Q: The target is the hydrogenase assembly chaperone HypC/HupF, and the binder is an 85-residue minibinder.

Target sequence: MCLGIPMLIEKIQDNKAVASFMNVRREIRIDVVPEVKPGDYVMVHAGMAIEILNQEEAQETLEMWKELGDENVFLR

Starting design: MREEVKKEVRMHVRVAERLPAVLSDRDIRDFFRELLIDLEGIYRMMGDDAALLNLVQRLRAGLESGDVPRLLRAFKEGALNFINN

Here is the predicted structure of the unmutated complex.
């Protein structure tokens, strides 16, 4: 069980963003990390981006989730 | 598994320091209520982990208090204890 999910920021509007993980898109809040830009990866908890991941962190986290093999875990 | 949980808890300690500047008290309580649910689930999976139980109990008491400063302090103290033990 993980406390956060890595998501790719695709679009930003006001205090929210459209982000994606394994082909599933969700609207999330970015109030805590307003400096985020499209193309950034973030950790998401409780519908909120909590930290911007650097490229190495994003790659490692995404590889870990790919080993689980089920994008539907994200939807829970 | 315990080391992965510590890393994620450490991330949440950093986030918690920023929450008062950007979220309402209600949103802060909602954030920690969701975190409590997740940590309770992890505690059931890990078994008898005294430091994790302490974190869970502090977070629950902070949420029940209705006082956001107390909630934030309770989380930080419990989280740092768990990370260091």
């Amino acid at each position: 069980m993980c406390l956060g999910i890595p998501m790719l920021i695709e679009k930003i509007q006001d205090n929210k963003a459209v982000a994606s993980f394994m082909n599933v898109r969700r609207e999330i809040r970015i109030d805590v990390v307003p400096e985020v830009k499209p193309g950034d990866y973030v950790m998401v908890h409780a519908g909120m981006a909590i930290e911007i991941l650097n490229q190495e962190e994003a790659q490692e986290t995404l590889e870990m989730w790919k080993e689980l093999g089920d994008e539907n875990v994200f939807l829970r | 598994m315990r080391e992965e949980v510590k890393k994620e808890v450490r991330m949440h300690v950093r986030v918690a320091e920023r929450l008062p500047a950007v979220l309402s008290d209600r949103d802060i309580r909602d954030f920690f209520r969701e975190l409590l649910i997740d940590l309770e689930g992890i505690y059931r999976m890990m078994g008898d982990d005294a430091a994790l139980l302490n974190l869970v109990q502090r977070l629950r008491a902070g949420l029940e208090s209705g006082d956001v400063p107390r909630l934030l302090r309770a989380f930080k103290e419990g989280a740092l204890n768990f990370i260091n033990n």

How does the binder sit?

A: Two helices meet the target. On helix 1, binder E8, M11, H12 and V15 cover a patch including target L3, M43 and I50. Helix 2 lies against target M1, L3, H45 and A46. Salt bridges join binder R14 to target E51 and binder D27 to target R29.

The structures, like every gain, loss or tie described here, are computational estimates rather than measurements. Each step mutates the working design, the best binder so far, and only improvements carry forward.

Q: What happens to binding with D to Y at position 38?

A: It likely goes down. Binder D38, on helix 2, only grazes target L3 and H45. A bulky ring may not fit there, but the variant has no reliable pose to confirm that.

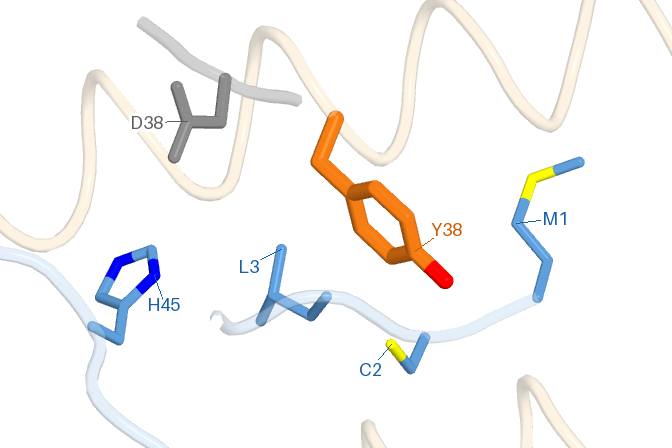
D to Y at position 38 near target M1, C2, L3 and H45, with the old side chain gray, the new one orange and target residues blue. Only one of the repeated predictions is pictured each time, with dashes for its possible hydrogen bonds; the text counts only contacts that most of the models share.

Q: Which way does M to V at position 45 shift affinity?

A: Neither way; predicted affinity is about unchanged. Both side chains rest against target M1 from helix 2, so a shorter hydrophobic group seems sufficient.

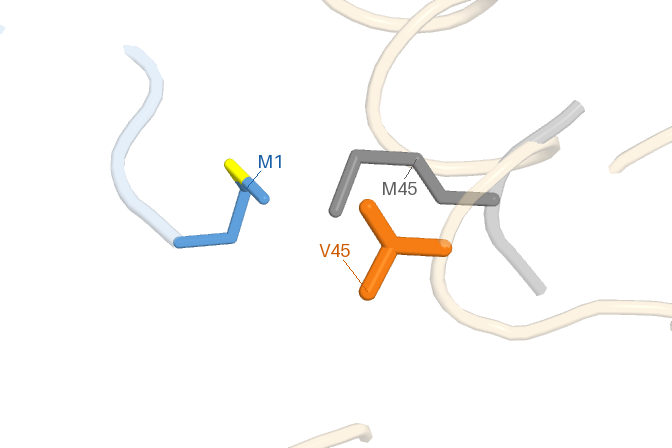
M to V at position 45, beside target M1.

Q: Is H to Q at position 12 better, worse or the same as the working design?

A: About the same in predicted binding. Binder H12 packs against target L3 and I50, whereas glutamine only brushes target H45 and I50, and binder M11 loses target M43. The contacts don't explain why this costs so little.

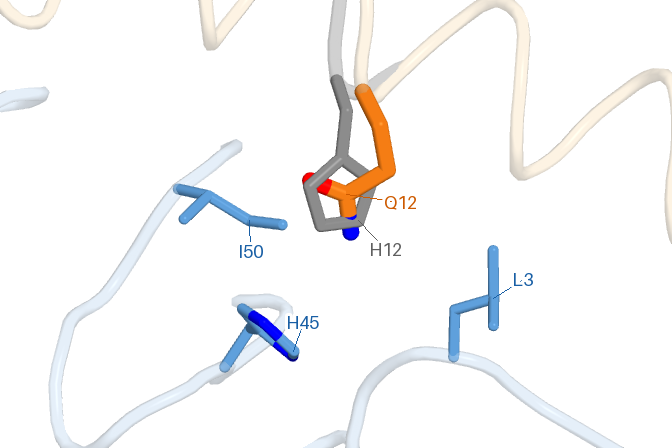
H to Q at position 12, with target L3, H45 and I50.

Q: Does D to L at position 27, with D to G at position 38, improve binding?

A: No, the prediction is roughly neutral. Leucine gives up the salt bridge to target R29, glycine makes little contact, and binder V15 gains target V32. Neither helix 2 aspartate appears essential, though their effects could offset each other.

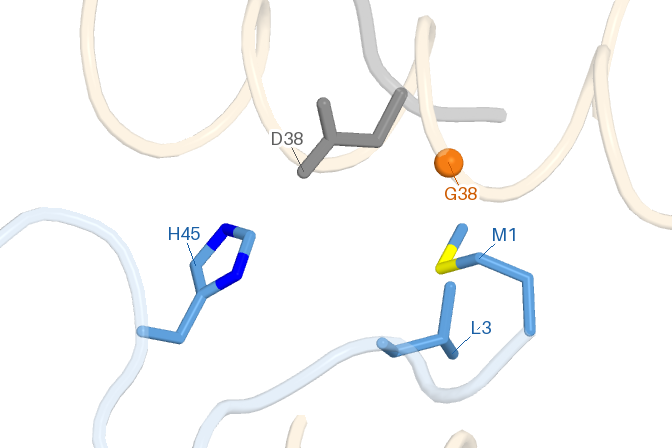
D to G at position 38, with target M1, L3 and H45.

Q: What happens with E to H at position 8 and V to A at position 15?

A: Binding likely goes up, and both mutations enter the working design. Binder E8 touches target C2 and L3 and hydrogen-bonds to the L3 backbone; histidine instead lies against target L3 and M43. Alanine keeps valine's contact with target I50, while binder M11 shifts from target I50 to L53. Removing a charge beside hydrophobic residues may help, as may a smaller neighbor for target I50, but neither mutation is isolated.

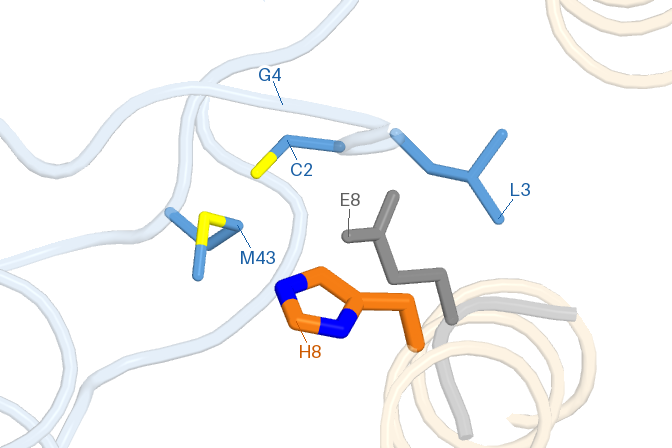
E to H at position 8, with target C2, L3, G4 and M43.

Q: In which direction does E to I at position 34 move affinity?

A: Upward; affinity likely rises, and the mutation is kept. On helix 2, glutamate contacts only target A46, while isoleucine covers both H45 and A46. The backbones of binder V22 and F31 also gain hydrogen bonds to target R29 and H45, respectively. In this setting, a branched hydrophobic side chain may seat the helix better.

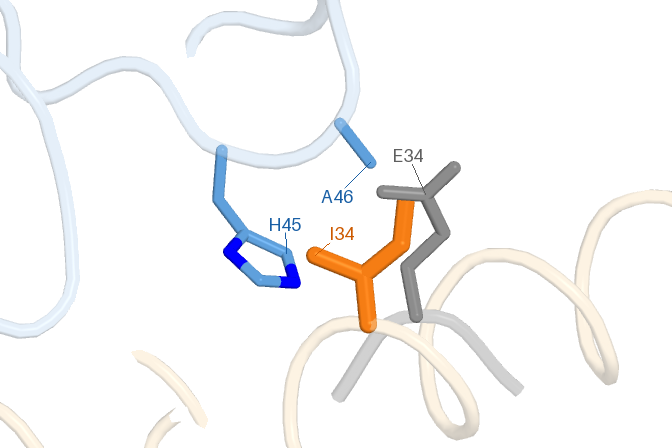
E to I at position 34, with target H45 and A46.

Q: How does R to L at position 18, plus L to F at position 35, compare with the working design?

A: Predicted binding is far worse. Binder R18, on helix 1, packs against target V32 and hydrogen-bonds to its backbone, a bond leucine's side chain cannot make. Binder L35, on helix 2, meets target L3 and H45, where a ring might crowd. Without a dependable pose for the variant, either explanation remains open.

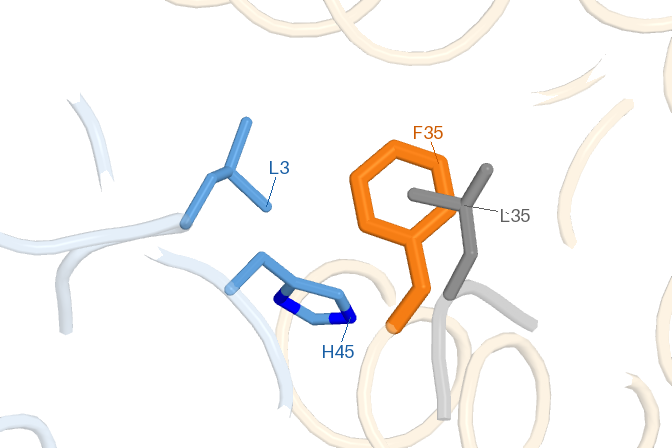
L to F at position 35, with target L3 and H45.

Q: Does H to F at position 8, with L to K at position 23, improve binding?

A: No, it is predicted to make binding much worse. Binder H8 contacts target C2, L3 and M43, and binder L23, in the loop between the helices, rests on target M48. The variant cannot be placed reliably. A larger ring at one site or a charge beside methionine at the other could be responsible.

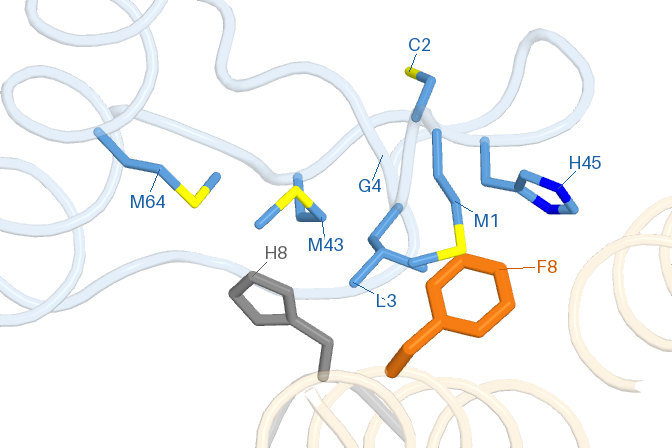
H to F at position 8, with target residues including C2, L3 and M43.

Q: What happens with L to F at position 35 alone?

A: Binding likely goes down. Phenylalanine still meets target L3 and H45, and binder H12 and D38 gain hydrogen bonds to target H45. However, the bonds from binder H12 to target L3 and binder F31 to target H45 disappear, suggesting that the ring displaces its neighbors. The drop is smaller than when position 18 also changes, so losing binder R18 probably adds to that earlier loss.

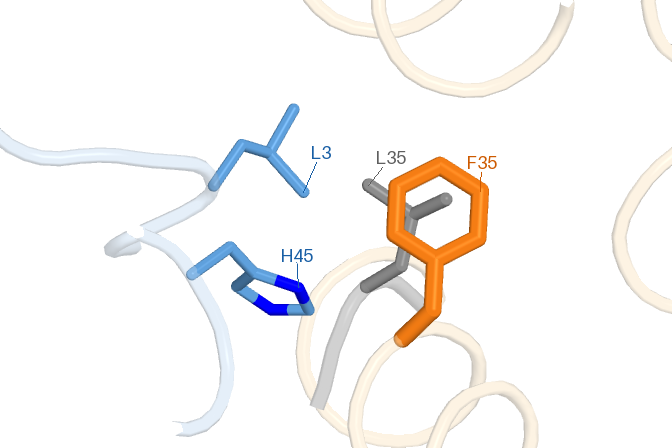
L to F at position 35, beside target L3 and H45.

Q: Which way does affinity go with M to K at position 11 and H to L at position 12?

A: Downward; it likely drops. Lysine forms salt bridges with target E51 and E57 but gives up methionine's packing against target M43 and L53. Leucine retains target H45 and I50 but loses histidine's hydrogen bond to the target L3 backbone. The new charge pairs apparently cannot make up for what helix 1 loses.

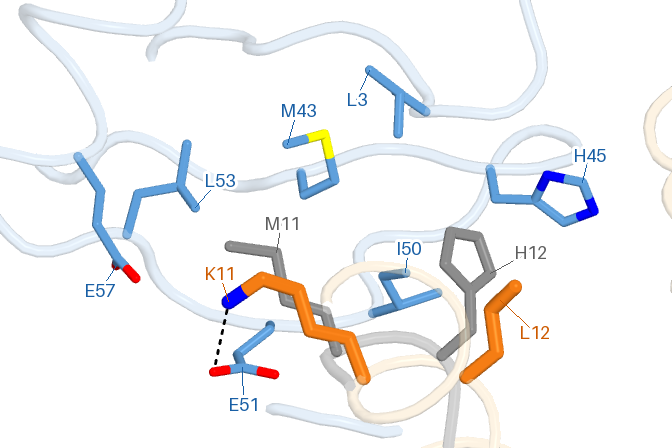
M to K at position 11 and H to L at position 12, with target residues including L3, M43, E51 and E57.

Q: Is L to S at position 35 better, worse or the same?

A: Binding is expected to be about the same. Serine replaces packing against target L3 and H45 with a hydrogen bond to H45, and binder D38 picks up target L3. This site seems to accept a small polar group more readily than a large ring.

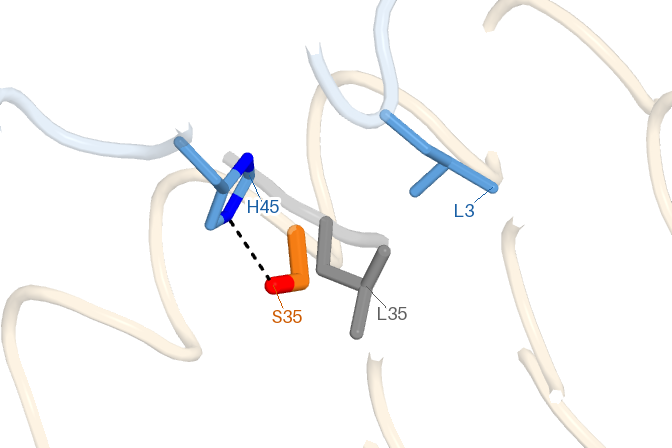
L to S at position 35, with target L3 and H45.

Q: Does F to V at position 31 improve binding?

A: No, it is modelled as roughly neutral. Binder F31, on helix 2, lies against target H45 and I50, with a backbone hydrogen bond to H45. Valine contacts target M48 instead. Gains elsewhere, including a salt bridge from binder R18 to target E35, may compensate for the missing ring.

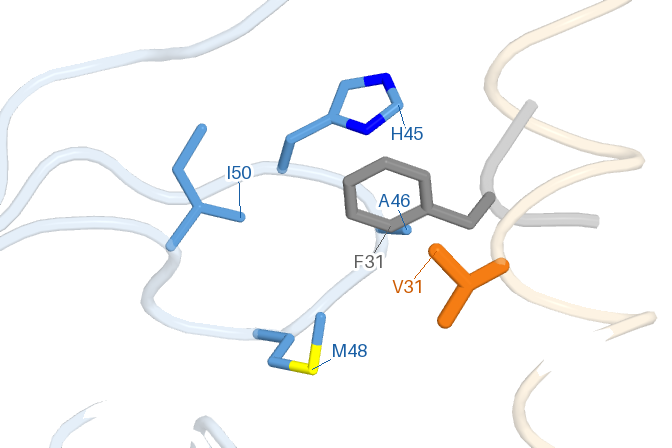
F to V at position 31, with target H45, A46, M48 and I50.

Q: What happens with M to R at position 11 and I to E at position 34?

A: Binding likely goes down. Arginine keeps target M43 and forms a salt bridge with target E51, but loses L53. Glutamate gives up packing against target H45, and the two backbone hydrogen bonds that came with isoleucine vanish. Reversing that earlier gain could explain the drop, so arginine's share is unclear.

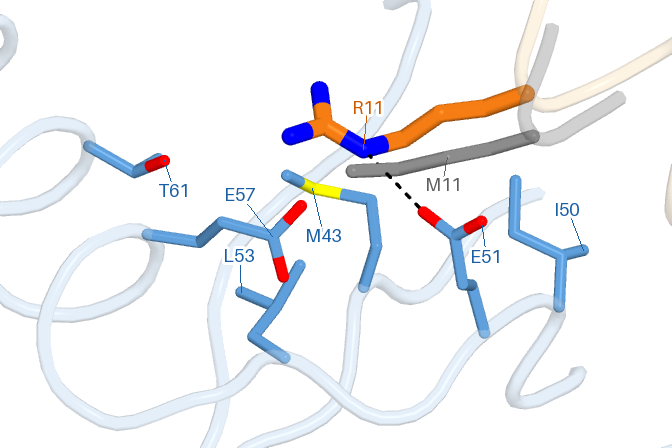
M to R at position 11, with target residues including M43, E51 and L53.

Q: Predict the shift in affinity for V to A at position 5 with F to H at position 31.

A: Downward; affinity likely falls. Binder position 5, on helix 1, hardly reaches the target in either form. Histidine at 31 only skims target H45, M48 and I50. Unlike valine, it finds no firm replacement for phenylalanine's packing, which may matter, though the alanine could also contribute.

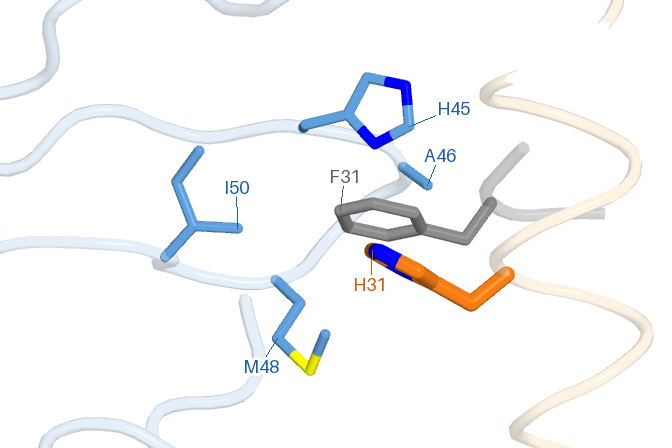
F to H at position 31, with target H45, A46, M48 and I50.

Q: Is L to M at position 19, with F to Q at position 31, better, worse or the same?

A: Far better in predicted binding, and both mutations join the working design. Glutamine trades phenylalanine's contacts for a hydrogen bond to the target A46 backbone and packing against target M48. Position 19, on helix 1, makes only glancing contact before and after. Binder R18 gains a salt bridge to target E35, while binder V22 and L23 add contacts with target V32 and D31, respectively. The pair may settle the region around the binder's loop, but neither mutation can take the credit alone.

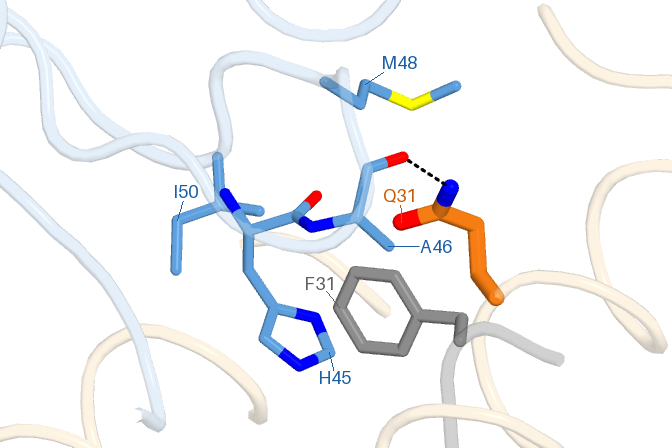
F to Q at position 31, with target H45, A46, M48 and I50.

Q: Does H to V at position 8, with Q to S at position 31, improve binding?

A: No, the computed effect is roughly neutral. Valine keeps target L3 but loses M43. Serine lacks the bond to target A46 and only grazes H45 and M48. That bond alone is therefore unlikely to explain the previous step's large gain.

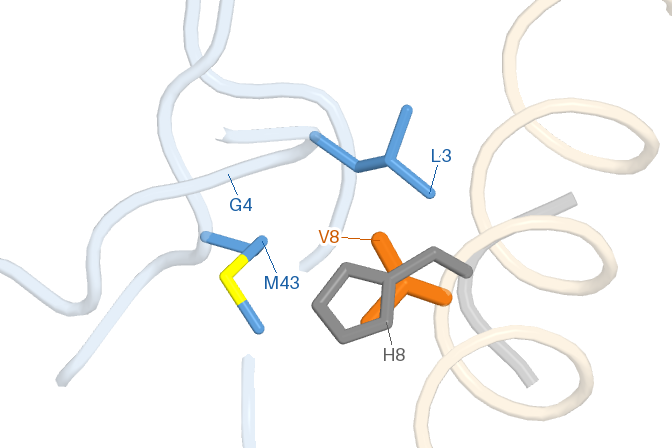
H to V at position 8, with target L3, G4 and M43.

Q: What happens with D to E at position 27 and I to E at position 34?

A: Binding likely stays put. The longer acid at 27 preserves the salt bridge to target R29, while glutamate at 34 keeps target A46 and loses H45. Isoleucine may matter less now that binder M19 and Q31 are present, or the mutation at 27 may compensate.

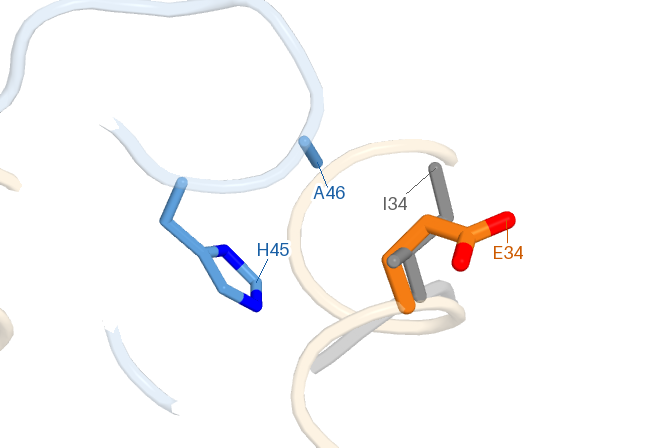
I to E at position 34, with target H45 and A46.

Q: Which way do I to A at position 34 and I to V at position 42 shift affinity?

A: Neither way; it is likely unchanged. Alanine has just a light touch on target H45 and A46, where isoleucine packs, and valine at 42 maintains contact with target L3. Helix 2 seems to tolerate this trimming.

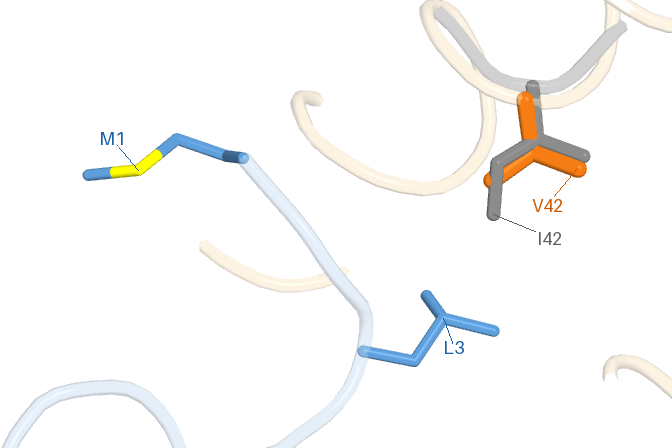
I to V at position 42, with target M1 and L3.

Q: How does I to L at position 34, with L to I at position 35, compare with the working design?

A: Predicted binding is worse. Leucine at 34 holds target A46 but loses H45, while position 35 contacts target H45 either way. Since alanine and glutamate variants at 34 lose that packing without a clear penalty, an awkward fit from the altered branching is a more plausible cause.

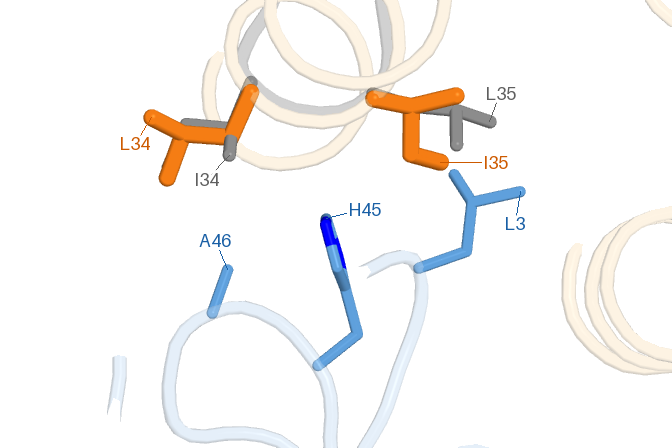
I to L at position 34 and L to I at position 35, with target L3, H45 and A46.

Q: Which design comes out best overall?

A: The one carrying E to H at position 8, V to A at position 15, L to M at position 19, F to Q at position 31 and E to I at position 34. Its predicted binding is far better than the start's, and its interface is modelled with confidence.

Final design: MREEVKKHVRMHVRAAERMPAVLSDRDIRDQFRILLIDLEGIYRMMGDDAALLNLVQRLRAGLESGDVPRLLRAFKEGALNFINN

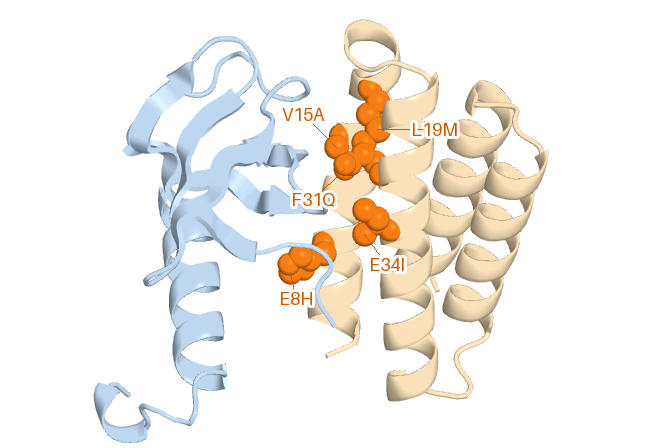
The whole final complex, with the target pale blue, the binder pale orange and side chains that differ from the start as orange spheres.

Q: What does this target want from a binder?

A: On helix 1, the predictions favor largely uncharged side chains over target L3, M43, I50 and L53: binder H8, a flexible M11, a small A15, and H12, which also bonds to the target backbone. Charges suit the flanks, where binder R14, R18 and D27 pair with target E51, E35 and R29, although the last pair seems dispensable.

Around target D31, V32 and M48, they favor hydrophobic binder V22 and L23, together with the combination of M19 and Q31. On helix 2, binder I34 and L35 cover target H45, and binder L39 and I42 supply hydrophobic contact with target L3. Smaller residues are tolerated at several of these sites.

The predictions argue against large rings at binder positions 35 and 38. Less certainly, because the mutations come in pairs, they also disfavor positive charges at 11 or 23, phenylalanine at 8, histidine at 31, exchanging the residues at 34 and 35, and replacing R18 with leucine.